Editing an antibody against a dioxygenase ferredoxin

The starting design is an antibody Fv that sits with both chains against loops and short stretches of strand on its target, the ferredoxin subunit of bifunctional 3-phenylpropionate/cinnamic acid dioxygenase from Actinomycetes.

Target sequence: MIELCPLGDLVAGTVTRVAPPGLPAALALVRIGDRVFCIDDTCSHETASLSDGWLAGYQIECPLHESRFDLRTGAPDCPPARRPVRVYDVVVVNGMVCVEAEGTA

Starting design: VH: QVQLQQSGSEMARPGASVKLPCKASGDISLSPFIHWVKQRHGHGPEWIGNISLNNGVTNYAEKFKNKVTLTVDRSSRTVYMHLSRLTSEDSAVYYCTRRNPELNTTYWGQGTSLTVSS VL: DILMTQTPLSLPVSLGDQASISCRSSQNVVDDLGINWLEWYLQRPGQSPKLLIYKASNRASGVPDRFSGSGSGTDFTLKISRVEAEDLGIYYCFQMLEYPRTFGGGTKLEIK

The predicted pose of the binder on its target:
Amino acid sequence: MIELCPLGDLVAGTVTRVAPPGLPAALALVRIGDRVFCIDDTCSHETASLSDGWLAGYQIECPLHESRFDLRTGAPDCPPARRPVRVYDVVVVNGMVCVEAEGTA
Amino acid sequence: QVQLQQSGSEMARPGASVKLPCKASGDISLSPFIHWVKQRHGHGPEWIGNISLNNGVTNYAEKFKNKVTLTVDRSSRTVYMHLSRLTSEDSAVYYCTRRNPELNTTYWGQGTSLTVSS
Amino acid sequence: DILMTQTPLSLPVSLGDQASISCRSSQNVVDDLGINWLEWYLQRPGQSPKLLIYKASNRASGVPDRFSGSGSGTDFTLKISRVEAEDLGIYYCFQMLEYPRTFGGGTKLEIK
């Protein structure tokens, strides 16, 4: 269980980047209503940061290429991305947003 | 309703430059990327590249990198394709396109016919 | 760049015939999720191309069921079970797996 940030730091409708020391790469956090989603921040096509992209429903659009990633599955909606980004199971413990050390798809 | 509005015809002389507009309408559920396609008479279409309405980021096919520059006026939601050092090989219909990922479809403008002649 | 090769270049038919058009890509157009990013377009004279088939085998909205797409990887086929006059024109396959996105050279469906 890795602590990422306080829940209060997540502004609804925005993508928040965190870089926890326990993981090899940064994560993108999104709050939609009462739910928090967490995926790898790096686009699976190139080294673009998804936190610099746009939220559309349950998808984040890559800022460089025409690919959107589903927050729930990590799956891209079209190329040039060819594979999902990792999705992390989020829990909120004592007001802190936390994930397991390994993501799942 | 998605609309991609292009000019109908453009004329230019060899060596000149031209700027072809594509005005996009439609909601945020559509892809922000506007793609351009060249089709010479009697030939298949060729993908030129794209530009994002959101941030102006471009991607070009290598063949077109030294011929084409894409720009966006975000306030009018109009993309411009700039063609330079025109030759007769640039005479073609130029389409702009925009994807609707929810419907798995692509909208095409009506095309701009560019004629380069002396 | 992924080269898209269509055969035949010209396909003369009578109305009511079955038609079959082949498209071969120089590389796989499949993503890691198993989706084939191959589309078929029809361009009638004087018109923009119109999407017929997406993801190799799915008919676009409003496309009659006489059109079917099949294939995977590098080999794809478009079939028209009974050709109608509105089906005449030039057919293009198109890959969108990677940039540059590329079209086939076209197959002209025309009356004998």

Antibody residues are marked HC (heavy chain) or LC (light chain) and numbered sequentially along each chain; unmarked residues belong to the target. The HC loops cover Trp54 and much of the stretch from Glu61 to Arg68, while the LC loops lie mainly along Asp77 to Pro84. Both chains reach Glu66.

All structures and changes in binding here are computed, not measured in the lab. Each variant is compared with the parent sequence, the best design so far, and its edits are carried forward only if it ranks higher.

What happens with HC H35N and HC R99Y together?

Prediction: The ranking is essentially unchanged, so the parent sequence stays. HC Asn35 gives up the histidine's hydrogen bond to Glu66, while HC Tyr99, in CDR-H3, rests against Cys78 as the arginine does. New hydrogen bonds elsewhere, to Glu61 and the Glu66 backbone, may compensate.

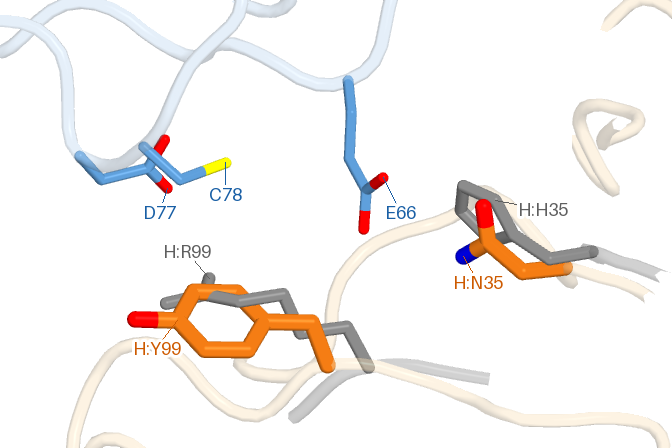
HC R99Y and HC H35N near Glu66, Asp77 and Cys78, with old side chains gray, new ones orange and target residues blue. Here and below, any dashes link polar atoms that lie close in one sampled model; the description keeps to bonds found in a majority of the models.

How does the design fare with HC I28T and LC L97W?

Prediction: It ranks lower. HC Thr28 only grazes the target, and LC Trp97 keeps the leucine's packing against Arg82 while adding a backbone hydrogen bond. The cost may lie elsewhere: LC Arg101 loses its salt bridge to Glu66, and HC Arg99 leaves Cys78.

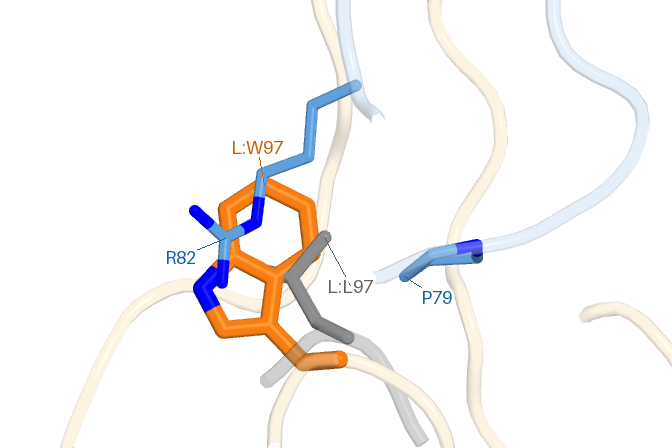
LC L97W beside Pro79 and Arg82.

What if two side chains shrink, through HC R99S and LC L33V?

Prediction: Predicted affinity falls. LC Val33 still meets Pro84, but HC Ser99 lacks the arginine's contact with Cys78, which suggests that serine is too short for this site.

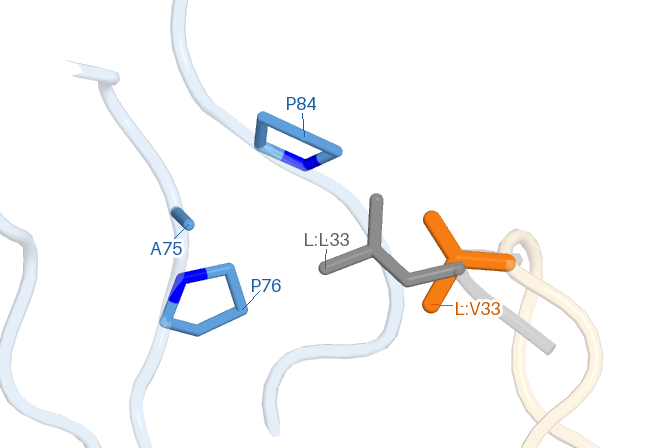
LC L33V near Ala75, Pro76 and Pro84.

What would you expect from LC D32I with LC Y99P?

Prediction: The variant ranks far lower. In the parent sequence, LC Asp32 lies against Arg82 and Arg83, and LC Tyr99 against His65 and Pro80. Proline removes an aromatic ring and may distort CDR-L3, but the variant cannot be placed reliably, so its contacts are unknown.

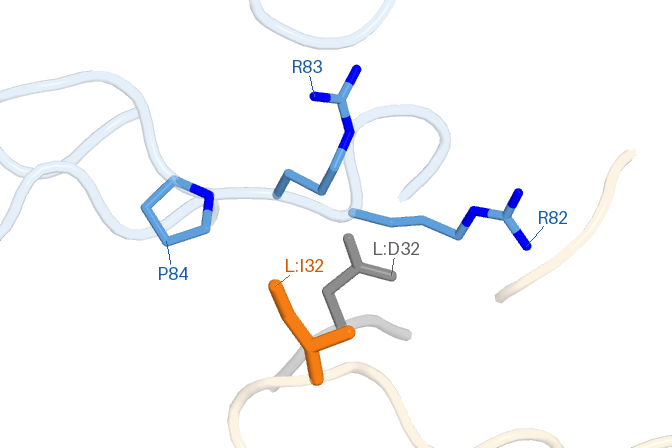
LC D32I alongside Arg82, Arg83 and Pro84.

Do HC P32R and LC L97Q help or hurt?

Prediction: They are expected to hurt. LC Gln97 preserves the packing against Arg82. HC Arg32 trades the proline's packing against Glu61 for a Trp54 contact and hydrogen bonds to Leu55 and Glu61, but brings positive charge near Arg68. That repulsion may outweigh the gains.

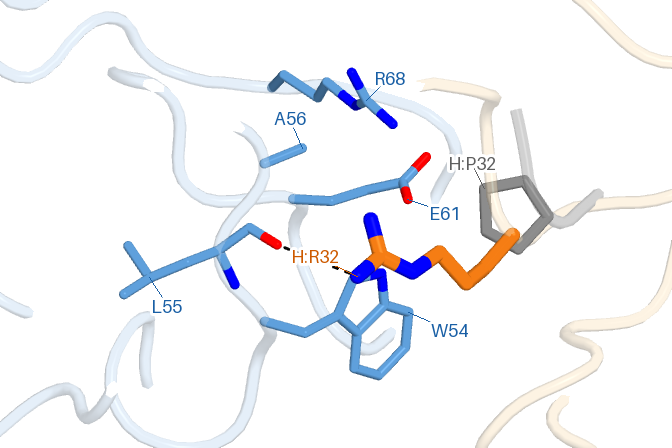
HC P32R among Trp54, Leu55, Glu61 and Arg68.

And HC P32N, paired with HC V57W?

Prediction: Predicted affinity rises, and both edits are carried forward. HC Asn32 hydrogen bonds to Glu61 through both backbone and side chain. Unlike proline it offers donors to the acid, and unlike arginine it adds no charge. HC Trp57 presents a broader surface than valine to Leu64. Either edit could account for the gain.

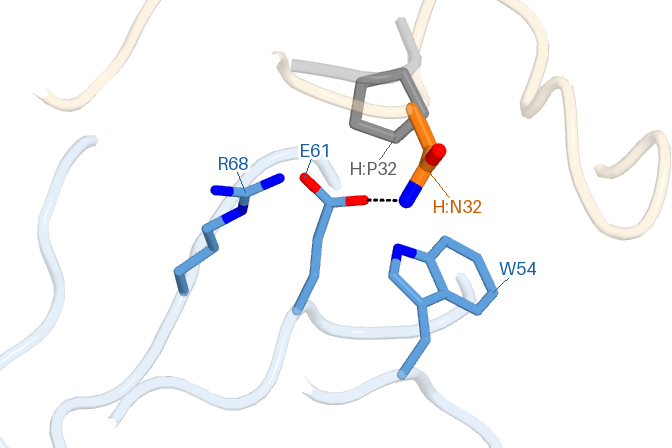
HC P32N with Trp54, Glu61 and Arg68.

Where do HC N54I and LC L97Y leave the design?

Prediction: It ranks below the parent sequence. HC Ile54 touches Trp54 as the asparagine does, and LC Tyr97 adds hydrogen bonds to the existing Arg82 contact. These contacts do not explain the drop.

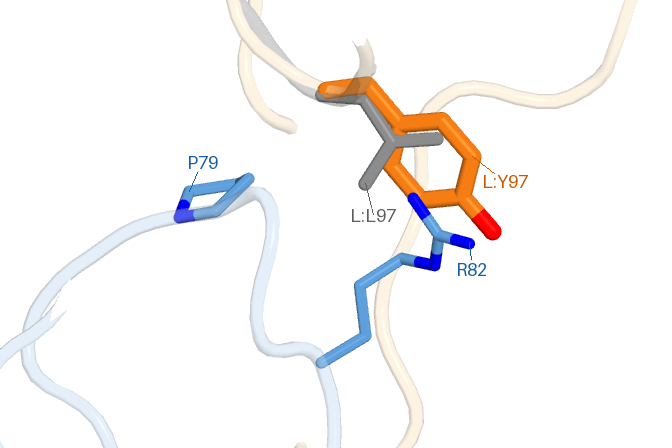
LC L97Y next to Pro79 and Arg82.

What comes of two valines, HC N54V and LC W37V?

Prediction: Predicted affinity falls steeply. HC Val54 stays against Trp54. In CDR-L1, LC Trp37 spans Asp77, Cys78 and Pro79, whereas valine reaches only Pro79. Losing that broad ring is the likelier cause.

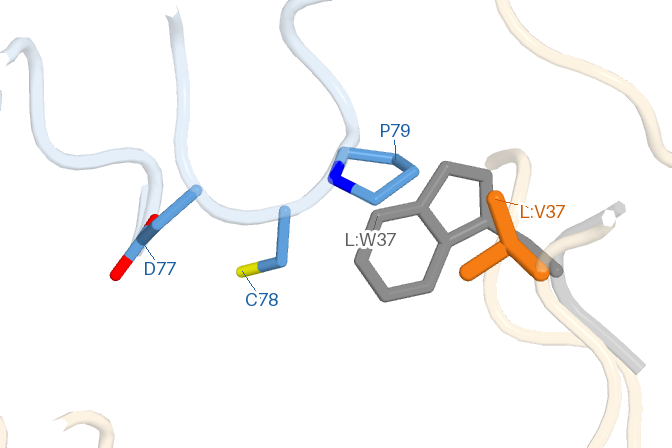
LC W37V facing Asp77, Cys78 and Pro79.

Do LC A60Q and LC M96K make a difference?

Prediction: The pair is expected to enhance affinity and joins the parent sequence. LC position 60 has no stable target contact before or after, and LC Lys96, like the methionine, only brushes the surface. The effect may be indirect: HC Arg99 gains a salt bridge to Glu66 and a hydrogen bond to its backbone, although it also nears Arg68 and HC Ser31 releases Glu66.

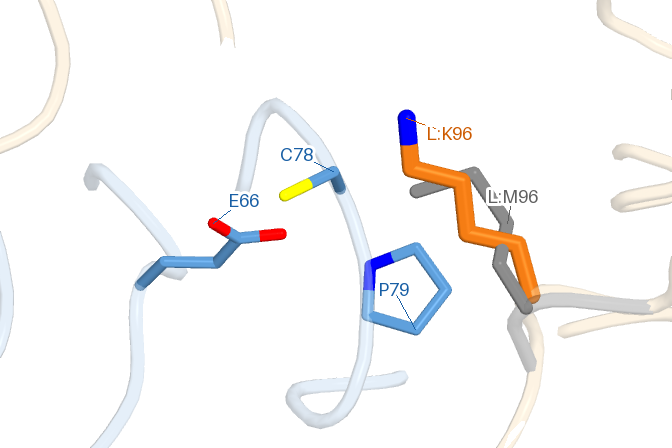
LC M96K near Glu66, Cys78 and Pro79.

What if rings become charges, with HC F33R and LC W37E?

Prediction: The variant ranks much lower. No dependable model of the complex emerges. In the parent sequence, HC Phe33 touches Trp54, Glu61 and Leu64 through Glu66, while LC Trp37 covers Asp77 through Pro79. Charged groups are costly to bury and probably replace this packing poorly.

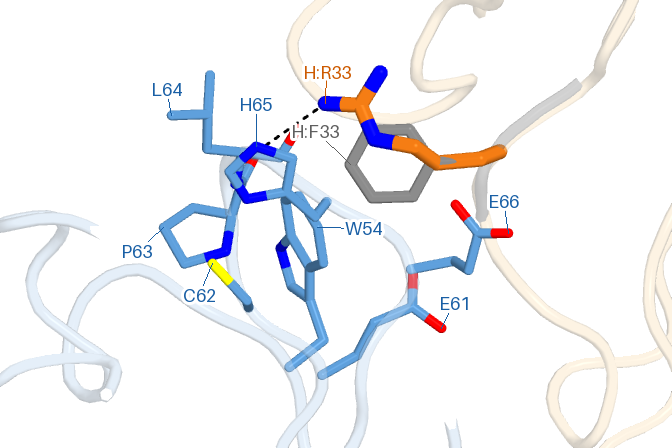
HC F33R with Trp54 and the stretch from Glu61 to Glu66.

How about LC W37Y with LC K96V?

Prediction: This is expected to reduce affinity greatly. LC Tyr37 keeps Cys78 and Pro79 but misses Asp77, and LC Val96 skims Pro79 as the lysine does. So small a contact change hardly explains the fall; the smaller ring, the lost charge or both may matter.

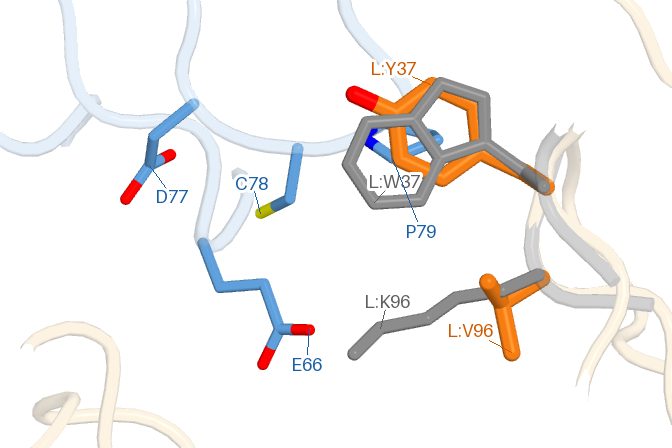
LC W37Y and LC K96V around Glu66, Asp77, Cys78 and Pro79.

What follows from HC T106Y together with LC L97W?

Prediction: The variant ranks higher and becomes the parent sequence. Where threonine makes no lasting contact, HC Tyr106 reaches from CDR-H3 to pack against Glu66 and hydrogen bond to it. LC Tyr99 also bonds to Glu66, while HC Arg99 loses its salt bridge there. LC Trp97 again adds a backbone hydrogen bond to Arg82. Its earlier appearance in a lower-ranking variant points toward HC Tyr106 as the contributor, but neither edit is tested alone.

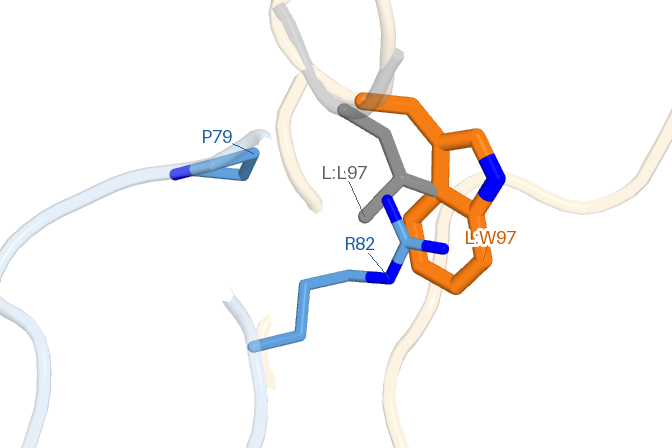
LC L97W shown with Pro79 and Arg82.

Which way do HC S31Y and HC P101V move the design?

Prediction: Predicted affinity drops sharply. HC Tyr31 reaches Arg68 and Asp77 but forfeits the serine's hydrogen bond to Glu61, and HC Val101 loses most of the proline's contact with Arg68. The new contacts seem a poor exchange for the old.

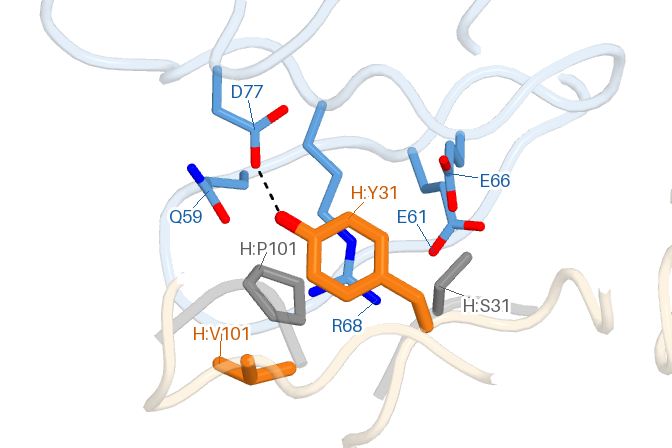
HC S31Y and HC P101V near Glu61, Glu66, Arg68 and Asp77.

What is the effect of HC R99L with LC Y99W?

Prediction: The edits are expected to hurt. HC Leu99 leans on Glu66 and Arg68, giving up the arginine's Cys78 packing, Asp77 salt bridge and hydrogen bond to the Glu66 backbone. LC Trp99 retains Pro80 but loses His65 and Glu66. CDR-H1 also drops its backbone bonds to Arg68, so a thinner polar network is a plausible cause.

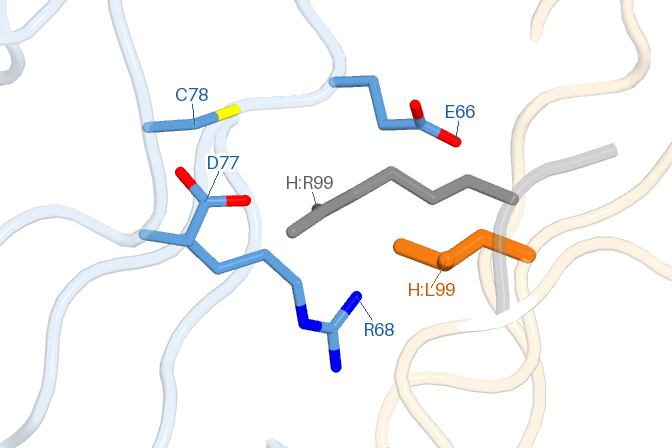
HC R99L amid Glu66, Arg68, Asp77 and Cys78.

Suppose the edits are HC S31A and HC R99T: what then?

Prediction: The variant ranks far below the parent sequence. HC Ala31 has no hydroxyl to offer Glu61. HC Thr99 hydrogen bonds to Glu66 but loses Asp77 and Cys78. Weakening two loops at once may explain the size of the fall.

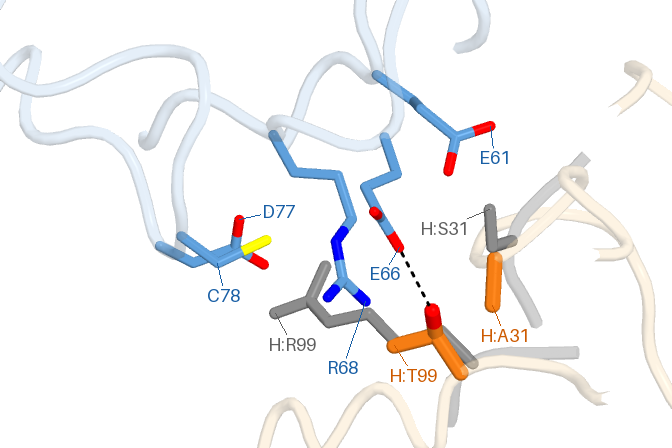
HC R99T and HC S31A with Glu61, Glu66, Asp77 and Cys78.

How do two added rings, HC N59F and LC K96W, compare?

Prediction: Modelled affinity falls. In CDR-H2, HC Phe59 loses the asparagine's hydrogen bond to the Leu64 backbone and finds no stable replacement. LC Trp96 meets Cys78 as the lysine does, but removes a positive charge near Glu66. Either loss could contribute.

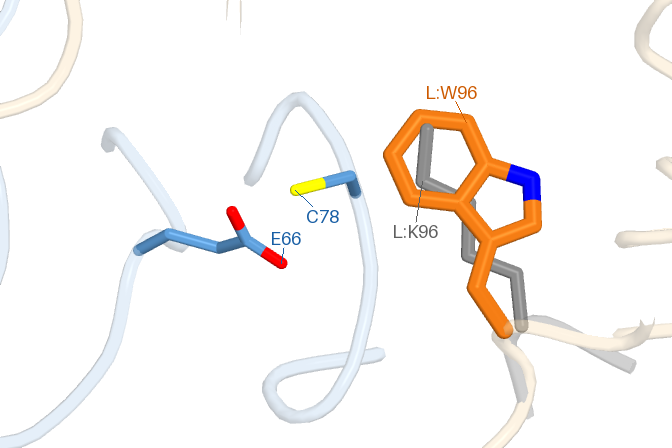
LC K96W beside Glu66 and Cys78.

What do HC S29M and HC R99V do?

Prediction: They are expected to reduce affinity. HC Met29 keeps the backbone bond to Arg68 and adds packing against Ala56. HC Val99, however, disengages from the target, and HC Tyr106 loses its hydrogen bond to Glu66, probably outweighing that addition.

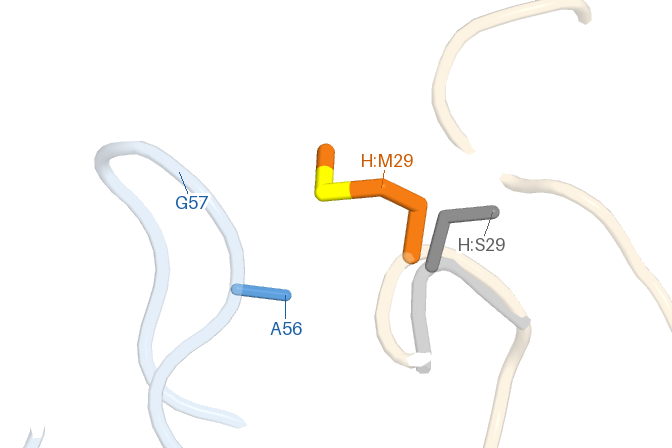
HC S29M near Ala56 and Gly57.

The best design overall carries HC P32N, V57W and T106Y with LC A60Q, M96K and L97W. It ranks far higher than the starting design, and its interface is predicted with confidence.

Final design: VH: QVQLQQSGSEMARPGASVKLPCKASGDISLSNFIHWVKQRHGHGPEWIGNISLNNGWTNYAEKFKNKVTLTVDRSSRTVYMHLSRLTSEDSAVYYCTRRNPELNTYYWGQGTSLTVSS VL: DILMTQTPLSLPVSLGDQASISCRSSQNVVDDLGINWLEWYLQRPGQSPKLLIYKASNRQSGVPDRFSGSGSGTDFTLKISRVEAEDLGIYYCFQKWEYPRTFGGGTKLEIK

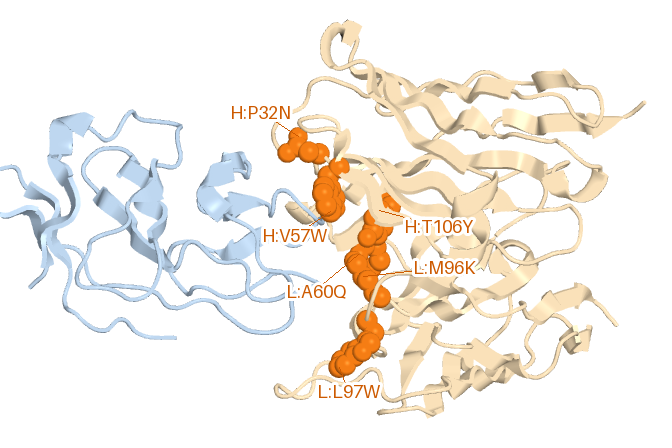
The whole final complex, with the target pale blue, the antibody pale orange and side chains that differ from the start as orange spheres.

So what does this target want from a binder? Because the edits come in pairs, preferences at single positions remain inferences. The predictions favor hydrogen bond donors around the target's acids: small, neutral HC Ser31 and HC Asn32 at Glu61, and HC His35, HC Tyr106, LC Tyr99 and the charged LC Arg101 at Glu66. They favor aromatic surfaces alongside, with HC Phe33 and HC Trp57 at Leu64, LC Trp37 over Cys78 and Pro79, and LC Trp97 accommodated at Arg82. HC position 99 appears to need a side chain that reaches Cys78, as arginine and tyrosine do, and LC Lys96 meets the same residue.

The predictions disfavor serine, threonine, valine or leucine at HC position 99, smaller replacements for LC Trp37, charges in place of the central rings, proline at LC position 99, and arginine at HC position 32 beside Arg68. They favor added bulk only where the hydrogen bonding to Glu61, Glu66 and the Leu64 backbone is largely preserved.